# Mutating an antibody Fv against an HD domain-containing protein

The target is an HD domain-containing protein from Actinomycetes: MAEIERARDLTRLVLAESIPRRWAHSQGVGRKAESVAHLLDDEASALVCAAWLHDVGYAPDLVVTGMHQLDGARYLRDVAGLDDLICRLVAHHSCAFIEGRNRGLADELASEFPPVGGLASHAITYADMTTTPDGDPVEVEQRLAEILSRYGDGHLVAESIREASPLIIDSVQVINTALAER

The starting Fv, with its heavy chain (HC) and light chain (LC) each numbered sequentially: VH: EVQLVESGGGLVQPGGSLRLSCAASGFRLILFQINWVRQAPGKGLEWVGEIKTFFLRGTTHYAESVKGRFTISRDDSKNSLYLQMNSLKTEDTAVYYCARNQEHPIMDPNGKLTPPPWGQGTTVTVSS VL: DIVMTQTPLSLSVTPGQPASISCKSSQSLLRNNGKDYLNWVLQKPGQSPQRLIYEASNRDSGVPDRFSGSGSGTDFTLKISRVEAEDVGVYYCMQTKKHLTFGQGTKLEIK

Co-folded model of the target and the binder:
Amino acid sequence: MAEIERARDLTRLVLAESIPRRWAHSQGVGRKAESVAHLLDDEASALVCAAWLHDVGYAPDLVVTGMHQLDGARYLRDVAGLDDLICRLVAHHSCAFIEGRNRGLADELASEFPPVGGLASHAITYADMTTTPDGDPVEVEQRLAEILSRYGDGHLVAESIREASPLIIDSVQVINTALAER
Amino acid sequence: EVQLVESGGGLVQPGGSLRLSCAASGFRLILFQINWVRQAPGKGLEWVGEIKTFFLRGTTHYAESVKGRFTISRDDSKNSLYLQMNSLKTEDTAVYYCARNQEHPIMDPNGKLTPPPWGQGTTVTVSS
Amino acid sequence: DIVMTQTPLSLSVTPGQPASISCKSSQSLLRNNGKDYLNWVLQKPGQSPQRLIYEASNRDSGVPDRFSGSGSGTDFTLKISRVEAEDVGVYYCMQTKKHLTFGQGTKLEIK
């Protein structure tokens, strides 16, 4: 509980003034992660922290490569001093390895942040990809359409998301199935 | 541009006090760990102390040679860091630098990658 | 504190010849994530320190490729494949695993 509160406070500090819309989004993603945290055991706290923090790499102070998953994870690990699992979840959120490959950053991403497998990885993708830019719940198909509408054809982000879409949808289905079995 | 600028150095007698300032521009100081490092005339670099980030509650640590005499503080409204130096000794004579602690390069506002900044230094002379 | 020991403390090199500087730490600088928290810093005459190498082997932007860093754990090396006049200054290894500590410095001069 205290760790989650500190993660929320750090997210607010980083994003609220600099990128208010990302702050709104992060609140929605954090709340969504909390709503599914009961599916996890000892990884629940890390999931919720990572969900709140997942977009901090967009902040101008934190940009290095322009890949927010990597930039954010590096800051959280090396500067802010968060736990390894939190940093790895942020690094790999929403199929980051595909964007990393397309940016030429895949080796750095994988070597610095070992992938997180299992339900926690699906849950952070679920939380991010079922939350609008303004922090409201949304279906994953609408979320993907919205992301693609922001970028032109051939844009690196659009191509990455298009390639990742089946995996993102699968992650959402994994979580929805887990929720239904409860 | 991402910068750190030290000020407040000068001549002071042994036993005296002095406050150094470190002003940050181009980034928000509270988000990063900042170090004070000094260099006595003709000598190497020596760590003086640090202030940790917001997430680590801004805790401070000091080299044994200055513990109890020097205090680091931060003023977020001025985006500035301070080094209060009390009970100064001739051994404290040095150029004092503030430096941002970070592993990876930083992106400046123009999109250029640079190493994390060191200030230009401010000179403290403790002499009777 | 992590003690950093540099050798040699002084180096006089004919232009175009290689130079090598060793740095040893009293504790391993390797973290669980596989990174070495070892930096190389150059202080040119009359200037502030500036970083050349981070994570033991990564060059900062603008650093010529004649500079290379290697090593892991407790033993690290900085090599300059061909020393040029602009390389004159004092080289420090610096660890960032804990509170910053520095080697004694290696003064590089042109013979």
């Amino acid at each position: 509980m205290a760790e989650i509160e500190r993660a929320r406070d750090l997210t607010r500090l980083v994003l609220a003034e600099s990128i208010p819309r990302r702050w709104a989004h992060s609140q929605g993603v954090g709340r969504k992660a909390e709503s599914v945290a009961h599916l996890l055991d000892d990884e629940a706290s890390a999931l919720v922290c990572a969900a709140w923090l997942h977009d901090v790499g967009y902040a101008p102070d934190l940009v290095v490569t322009g890949m927010h998953q990597l930039d954010g994870a590096r800051y959280l690990r090396d500067v802010a001093g968060l736990d390894d699992l939190i940093c790895r979840l942020v690094a790999h959120h929403s199929c980051a390895f595909i964007e990393g490959r397309n940016r030429g950053l895949a080796d750095e991403l994988a070597s610095e942040f070992p992938p997180v497998g299992g339900l926690a990885s699906h849950a952070i993708t679920y939380a991010d990809m079922t939350t609008t830019p303004d922090g409201d719940p949304v279906e994953v198909e609408q979320r993907l359409a919205e992301i693609l509408s922001r970028y032109g054809d051939g844009h690196l982000v659009a191509e990455s998301i298009r390639e990742a879409s089946p995996l993102i949808i699968d992650s959402v289905q994994v979580i929805n199935t887990a929720l239904a079995e409860r | 541009e991402v910068q750190l600028v030290e000020s407040g150095g000068g001549l002071v007698q042994p036993g005296g006090s002095l406050r150094l300032s470190c002003a940050a521009s181009g980034f928000r100081l509270i988000l990063f760990q900042i170090n004070w490092v000094r260099q006595a005339p003709g000598k190497g670099l020596e760590w003086v102390g640090e202030i940790k980030t917001f997430f680590l509650r801004g805790t401070t640590h000091y080299a044994e040679s200055v513990k109890g005499r020097f205090t680091i503080s931060r003023d977020d409204s001025k985006n500035s860091l301070y080094l209060q130096m009390n009970s100064l000794k001739t051994e404290d004579t040095a150029v004092y630098y503030c430096a941002r602690n970070q592993e990876h390069p930083i992106m400046d506002p123009n999109g250029k990658l640079t190493p994390p900044p060191w200030g230009q230094g401010t000179t403290v002379t403790v002499s009777s | 504190d992590i003690v950093m020991t540099q050798t040699p403390l002084s180096l006089s090199v004919t232009p175009g010849q290689p130079a090598s500087i060793s740095c040893k730490s009293s504790q391993s600088l390797l973290r669980n994530n596989g990174k070495d928290y070892l930096n190389w810093v150059l202080q040119k005459p009359g200037q502030s320190p500036q970083r050349l190498i981070y994570e033991a082997s990564n060059r900062d932007s603008g650093v010529p490729d004649r500079f290379s860093g290697s090593g892991s754990g407790t033993d690290f090396t900085l090599k300059i494949s061909r020393v040029e006049a602009e390389d004159v200054g004092v080289y420090y290894c610096m660890q960032t695993k804990k509170h910053l500590t520095f080697g004694q410095g290696t003064k590089l001069e042109i013979k």

Nothing here is measured: every structure and outcome is a computed prediction.

## 1. HC T53S

Is predicted binding gained or reduced with HC T53S? Gained, and the mutant becomes the baseline.

In CDR-H2, threonine rests against target V79. Serine keeps that contact and adds a hydrogen bond to its backbone, perhaps because losing the methyl lets the hydroxyl settle closer. Elsewhere, LC N33 meets target E112, LC R31 approaches the like-charged target R77, and LC Y37 loses its hydrogen bond to target D78.

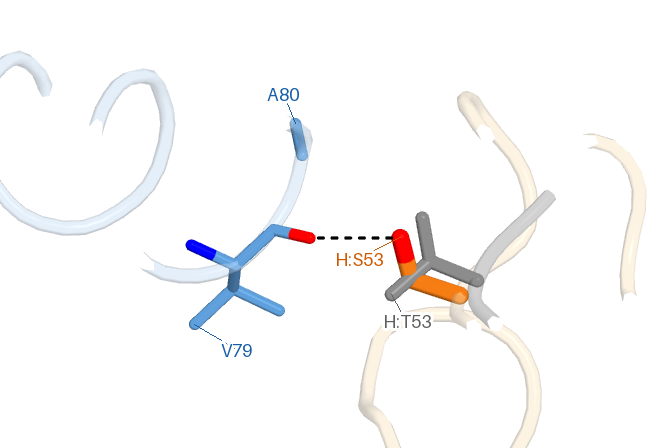
HC T53S, with the old side chain gray, the new one orange, and target V79 and A80 blue. Here and below, any dashes link polar atoms that lie close in one sampled model; a bond that most other predictions lack is treated as absent in the text.

## 2. HC F55I and R57W

Do HC F55I and R57W help, hurt or make no difference? They hurt badly in the prediction.

Isoleucine lacks the phenylalanine's contact with target L82, and the backbone hydrogen bond to target R6 disappears. Tryptophan only grazes that arginine. HC R28 also loses part of its hold, and neither CDR-H2 mutation can be blamed alone.

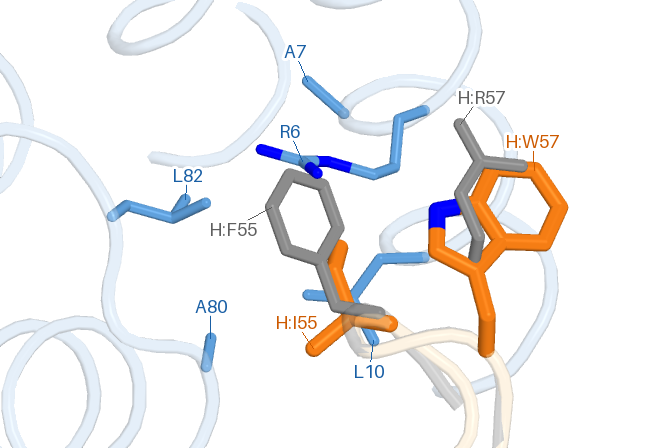
HC F55I and R57W with target R6, L10, A80 and L82.

## 3. HC F54W and R57K

Are HC F54W and R57K likely to hurt the interaction? No, they are predicted to help, and both join the baseline.

Tryptophan covers target D9, L10 and L13, as phenylalanine does, but with a broader ring system. Lysine still touches target R6, without the arginine's close approach of positive charges. Better packing, less repulsion or both could explain the gain.

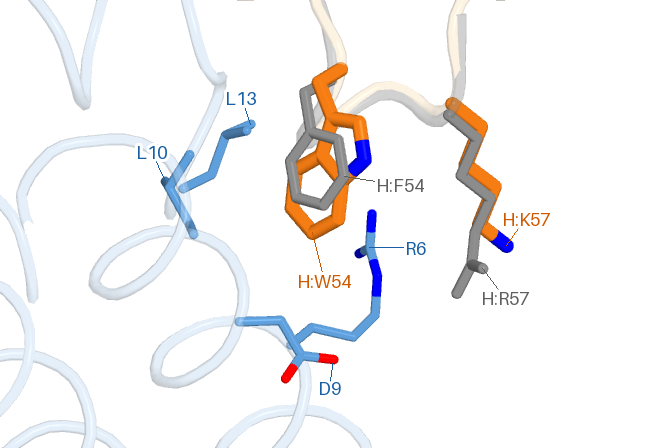
HC F54W and R57K with target R6, D9, L10 and L13.

## 4. HC L56V and L113H

Does predicted binding rise or fall with HC L56V and L113H? It falls sharply.

The shorter valine scarcely reaches target A80, while histidine in CDR-H3 gives up the leucine's contact with target V64. HC S53 also loses its hydrogen bond. Weakening these nonpolar contacts is a plausible cause, though the mutations' effects cannot be separated.

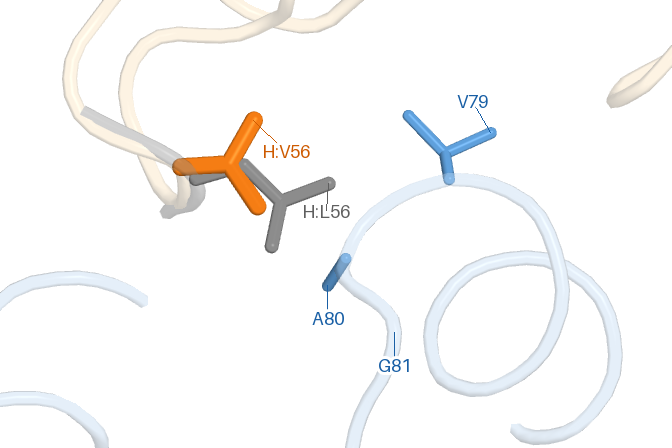
HC L56V with target V79, A80 and G81.

## 5. HC Q33H

Is HC Q33H helpful, harmful or neutral? About neutral in the model, so the baseline keeps glutamine.

This CDR-H1 glutamine only brushes target V79, whereas histidine sits against it and hydrogen-bonds to its backbone. However, HC S53 loses its own bond to that backbone and HC L56 leaves target A80, so the changes appear to cancel.

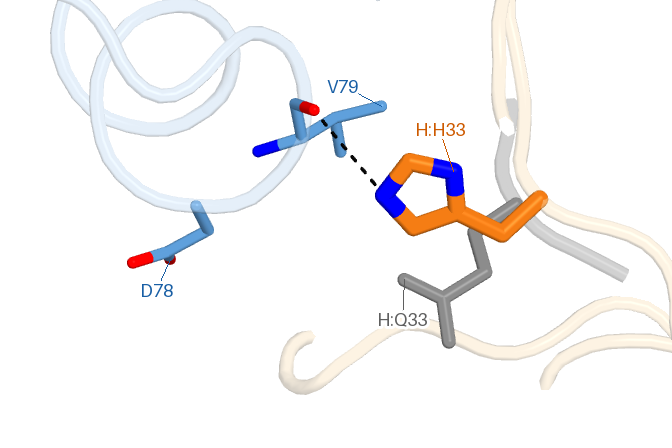
HC Q33H with target D78 and V79.

## 6. HC H104I

Would HC H104I be expected to weaken the interaction? Yes, it is predicted to.

Like the CDR-H3 histidine, isoleucine lies against target R74, and it also reaches target V64. These contacts do not explain the loss, although a polar ring may be a better neighbor for arginine.

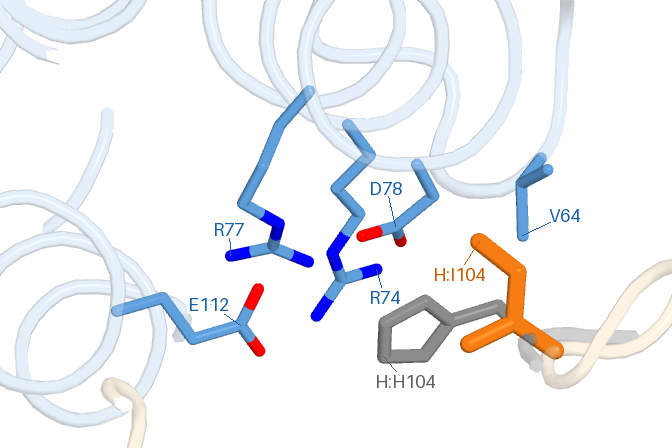
HC H104I with target V64 and R74.

## 7. HC L56M

Is modelled binding gained or reduced with HC L56M? Reduced.

Both side chains touch target A80, so the contacts offer no explanation. Leucine may simply fit this spot better than the more flexible methionine.

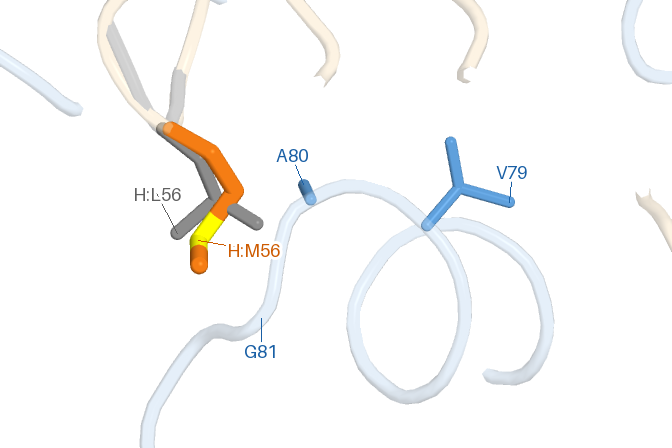
HC L56M with target V79, A80 and G81.

## 8. HC R28F

Does HC R28F help, hurt or change nothing? It hurts predicted binding severely.

This CDR-H1 arginine forms a salt bridge with target D61 and hydrogen-bonds to the backbone of target L13 and V14. A phenyl ring can do neither, which may be why the mutant cannot be placed reliably on the target.

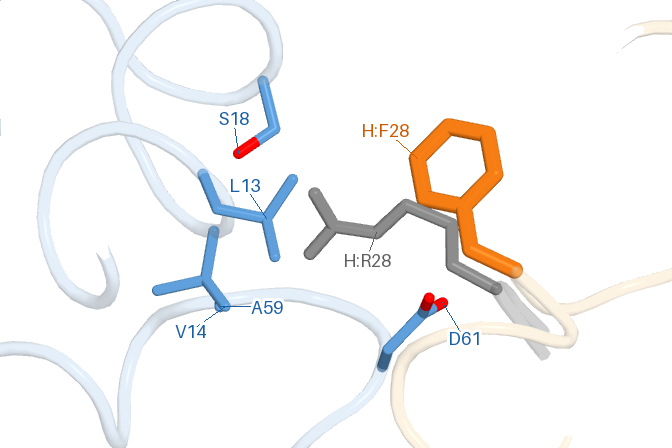
HC R28F with target L13, V14 and D61.

## 9. HC R28W and F32S

Are HC R28W and F32S likely to harm the interaction? Yes, the predicted loss is large.

Tryptophan removes the arginine's charge, and serine removes a ring that lies against target D61 and Y75. No dependable binding arrangement emerges. Losing the arginine may be enough, so the serine's share is unknown.

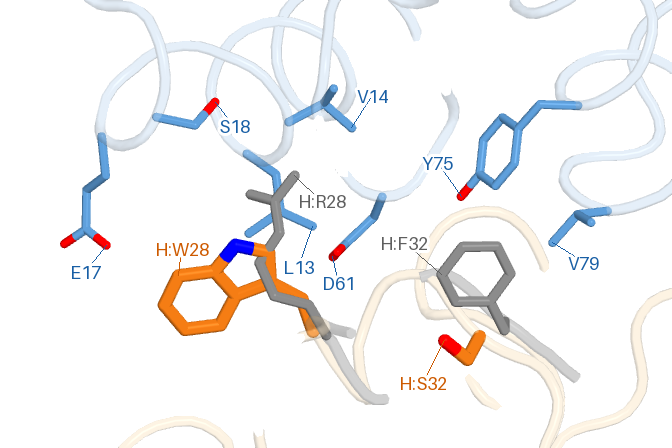
HC R28W and F32S with target L13, V14, D61 and Y75.

## 10. HC R100A and LC R31I

Is computed binding stronger or weaker with HC R100A and LC R31I? Much weaker.

In the baseline, HC R100 only skims target D61, while LC R31 in CDR-L1 forms a salt bridge with target D78. Neither replacement holds a steady contact, and HC F32 leaves target D61 and Y75. The lost salt bridge may matter, as may a role for HC R100 in supporting nearby loops.

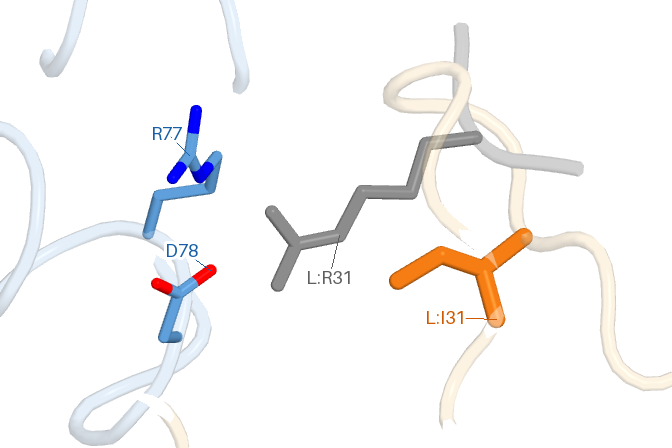
LC R31I with target R77 and D78.

## 11. HC L31Y and H104D

Are HC L31Y and H104D helpful, harmful or neutral? Very harmful, by prediction.

The CDR-H1 leucine nestles among target L13, V14 and Y75, where tyrosine may be too bulky. Aspartate replaces the histidine beside target R74. The mutant's placement is too uncertain to reveal new contacts or which mutation is responsible.

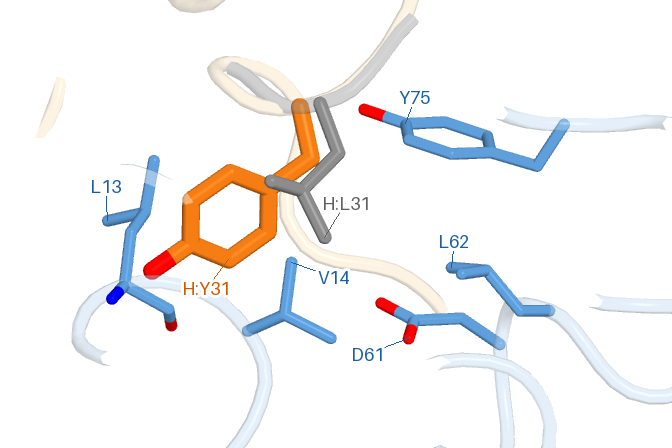
HC L31Y, laid onto the earlier design's pose, with target L13, V14 and Y75.

## 12. HC S53G and L113Y

Should we expect HC S53G and L113Y to hurt? Yes, predicted binding declines.

Glycine loses both the serine's hydrogen bond and its packing with target V79, while tyrosine preserves the leucine's contact with target V64. That suggests glycine is the costlier change, but it is not tested alone.

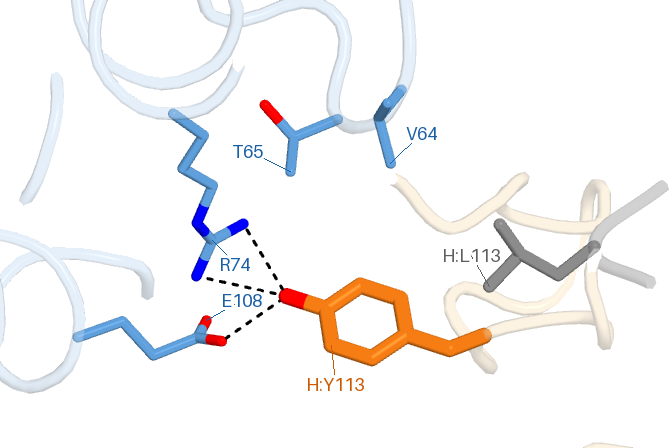
HC L113Y, with the old binder laid onto the new pose, beside target V64, T65 and R74.

## 13. HC F27L and S53A

Is predicted binding gained or reduced with HC F27L and S53A? Reduced.

HC position 27 hardly meets target D61 with either side chain. Alanine still touches target V79 but has no hydroxyl to bond with its backbone. This again suggests the bond matters, though leucine could also alter the shape of CDR-H1.

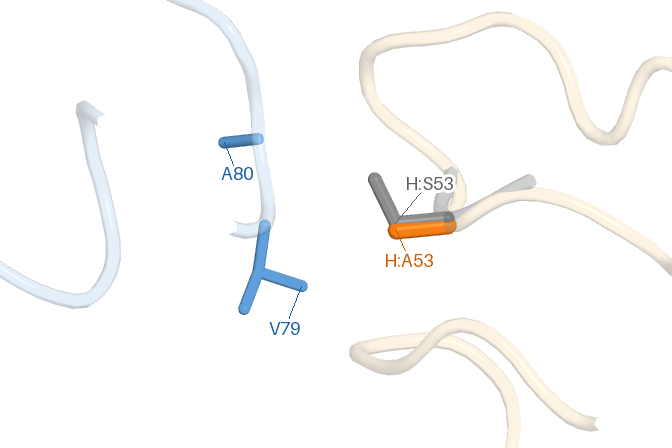
HC S53A with target V79 and A80.

## 14. HC W54Y

Does HC W54Y help, hurt or leave things unchanged? It hurts greatly in the model.

Tryptophan spans target D9, L10 and L13, whereas tyrosine retains only target L13. This helix face seems to favor a broad, largely nonpolar ring. Since the original phenylalanine also spans the patch, tyrosine's hydroxyl may be as much a problem as its size.

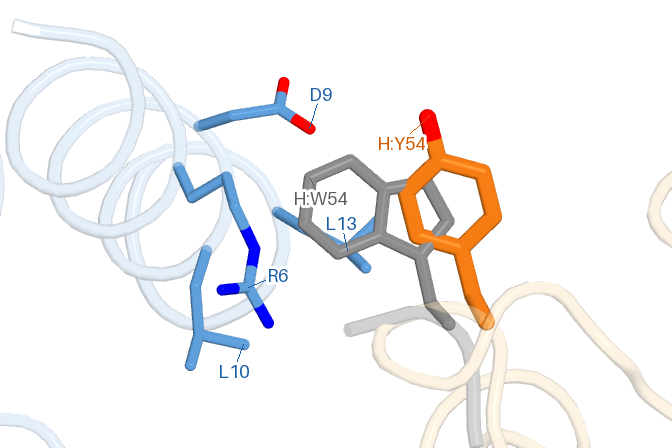
HC W54Y with target D9, L10 and L13.

## 15. HC F55Y and P105I

Are HC F55Y and P105I likely to weaken the interaction? No, it is predicted to stay about the same, and neither is kept.

Tyrosine preserves the phenylalanine's contacts with target R6, L10, A80 and L82, suggesting room for a hydroxyl here. Isoleucine, like proline, only grazes target V64, where HC M107 takes over the contact from HC L113.

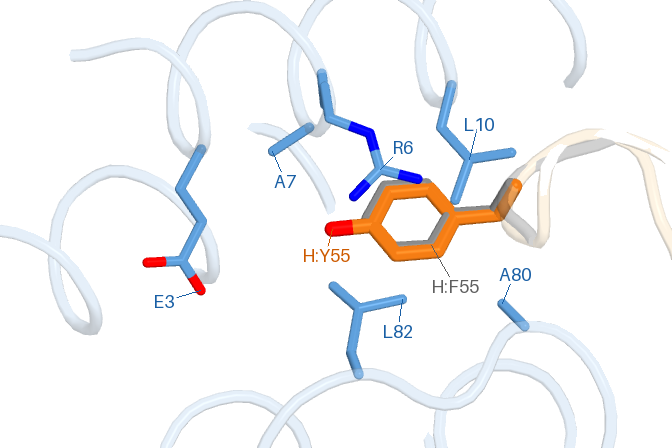
HC F55Y with target R6, L10, A80 and L82.

## 16. HC E103P and I106V

Does modelled binding rise or fall with HC E103P and I106V? It rises, and both enter the baseline.

Glutamate makes only glancing contact with target D78, while proline settles against it. Removing a negative charge near aspartate may help, as may stiffening CDR-H3. HC position 106 has no lasting target contact before or after, but could contribute indirectly.

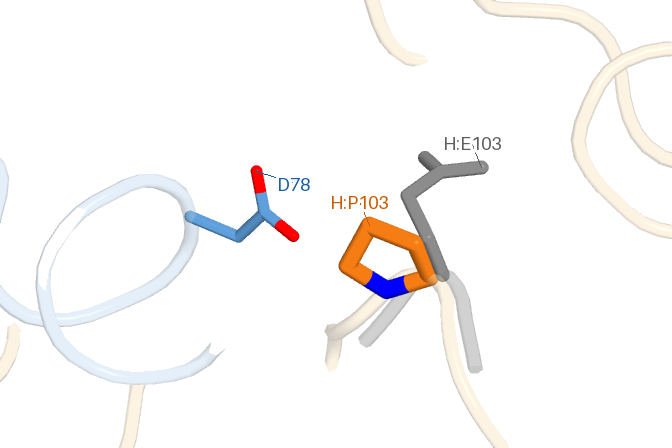
HC E103P with target D78.

## 17. HC R28Y and L113Q

Do HC R28Y and L113Q help, hurt or have no effect? They are predicted to hurt badly.

Tyrosine cannot reproduce the arginine's salt bridge with target D61, and glutamine puts a polar group where leucine meets target V64. As with the other aromatic replacements of HC R28, the model finds no trustworthy placement.

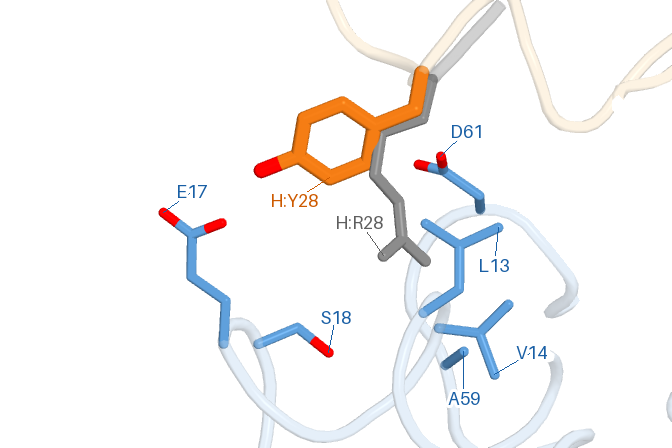
HC R28Y with target L13, V14 and D61.

## What does this target want from a binder?

The best design is mutant 16, carrying HC T53S, F54W, R57K, E103P and I106V: VH: EVQLVESGGGLVQPGGSLRLSCAASGFRLILFQINWVRQAPGKGLEWVGEIKSWFLKGTTHYAESVKGRFTISRDDSKNSLYLQMNSLKTEDTAVYYCARNQPHPVMDPNGKLTPPPWGQGTTVTVSS VL: DIVMTQTPLSLSVTPGQPASISCKSSQSLLRNNGKDYLNWVLQKPGQSPQRLIYEASNRDSGVPDRFSGSGSGTDFTLKISRVEAEDVGVYYCMQTKKHLTFGQGTKLEIK

Its interface is confidently modelled, and its predicted binding is far better than that of the starting Fv.

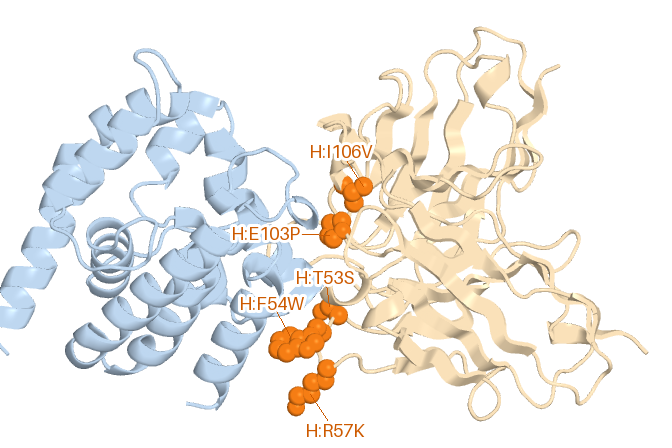
The final complex, with the target pale blue, the binder pale orange and side chains that differ from the start as orange spheres.

In CDR-H1, the predictions favor arginine at HC 28, pairing with target D61 and bonding to nearby backbone. Beside it, HC L31 and F32 provide nonpolar packing around target Y75.

In CDR-H2, they favor a small hydroxyl at HC 53 for the backbone of target V79, tryptophan at HC 54, an aromatic ring at HC 55 and leucine at HC 56. Lysine at HC 57 appears to suit target R6, although its benefit is not isolated.

Around target R74 and D78, the favored design offers HC H104, which now also hydrogen-bonds to that arginine, an uncharged proline at HC 103 and a salt bridge from LC R31. HC M107 and L113 cover target V63 and V64.

The predictions argue against aromatics at HC 28, tyrosine at HC 54, methionine at HC 56 and isoleucine at HC 104. Paired mutations also caution against removing the hydroxyl at HC 53, the ring at HC 55 or the charge at LC 31, and against enlarging HC L31 or shortening HC L56.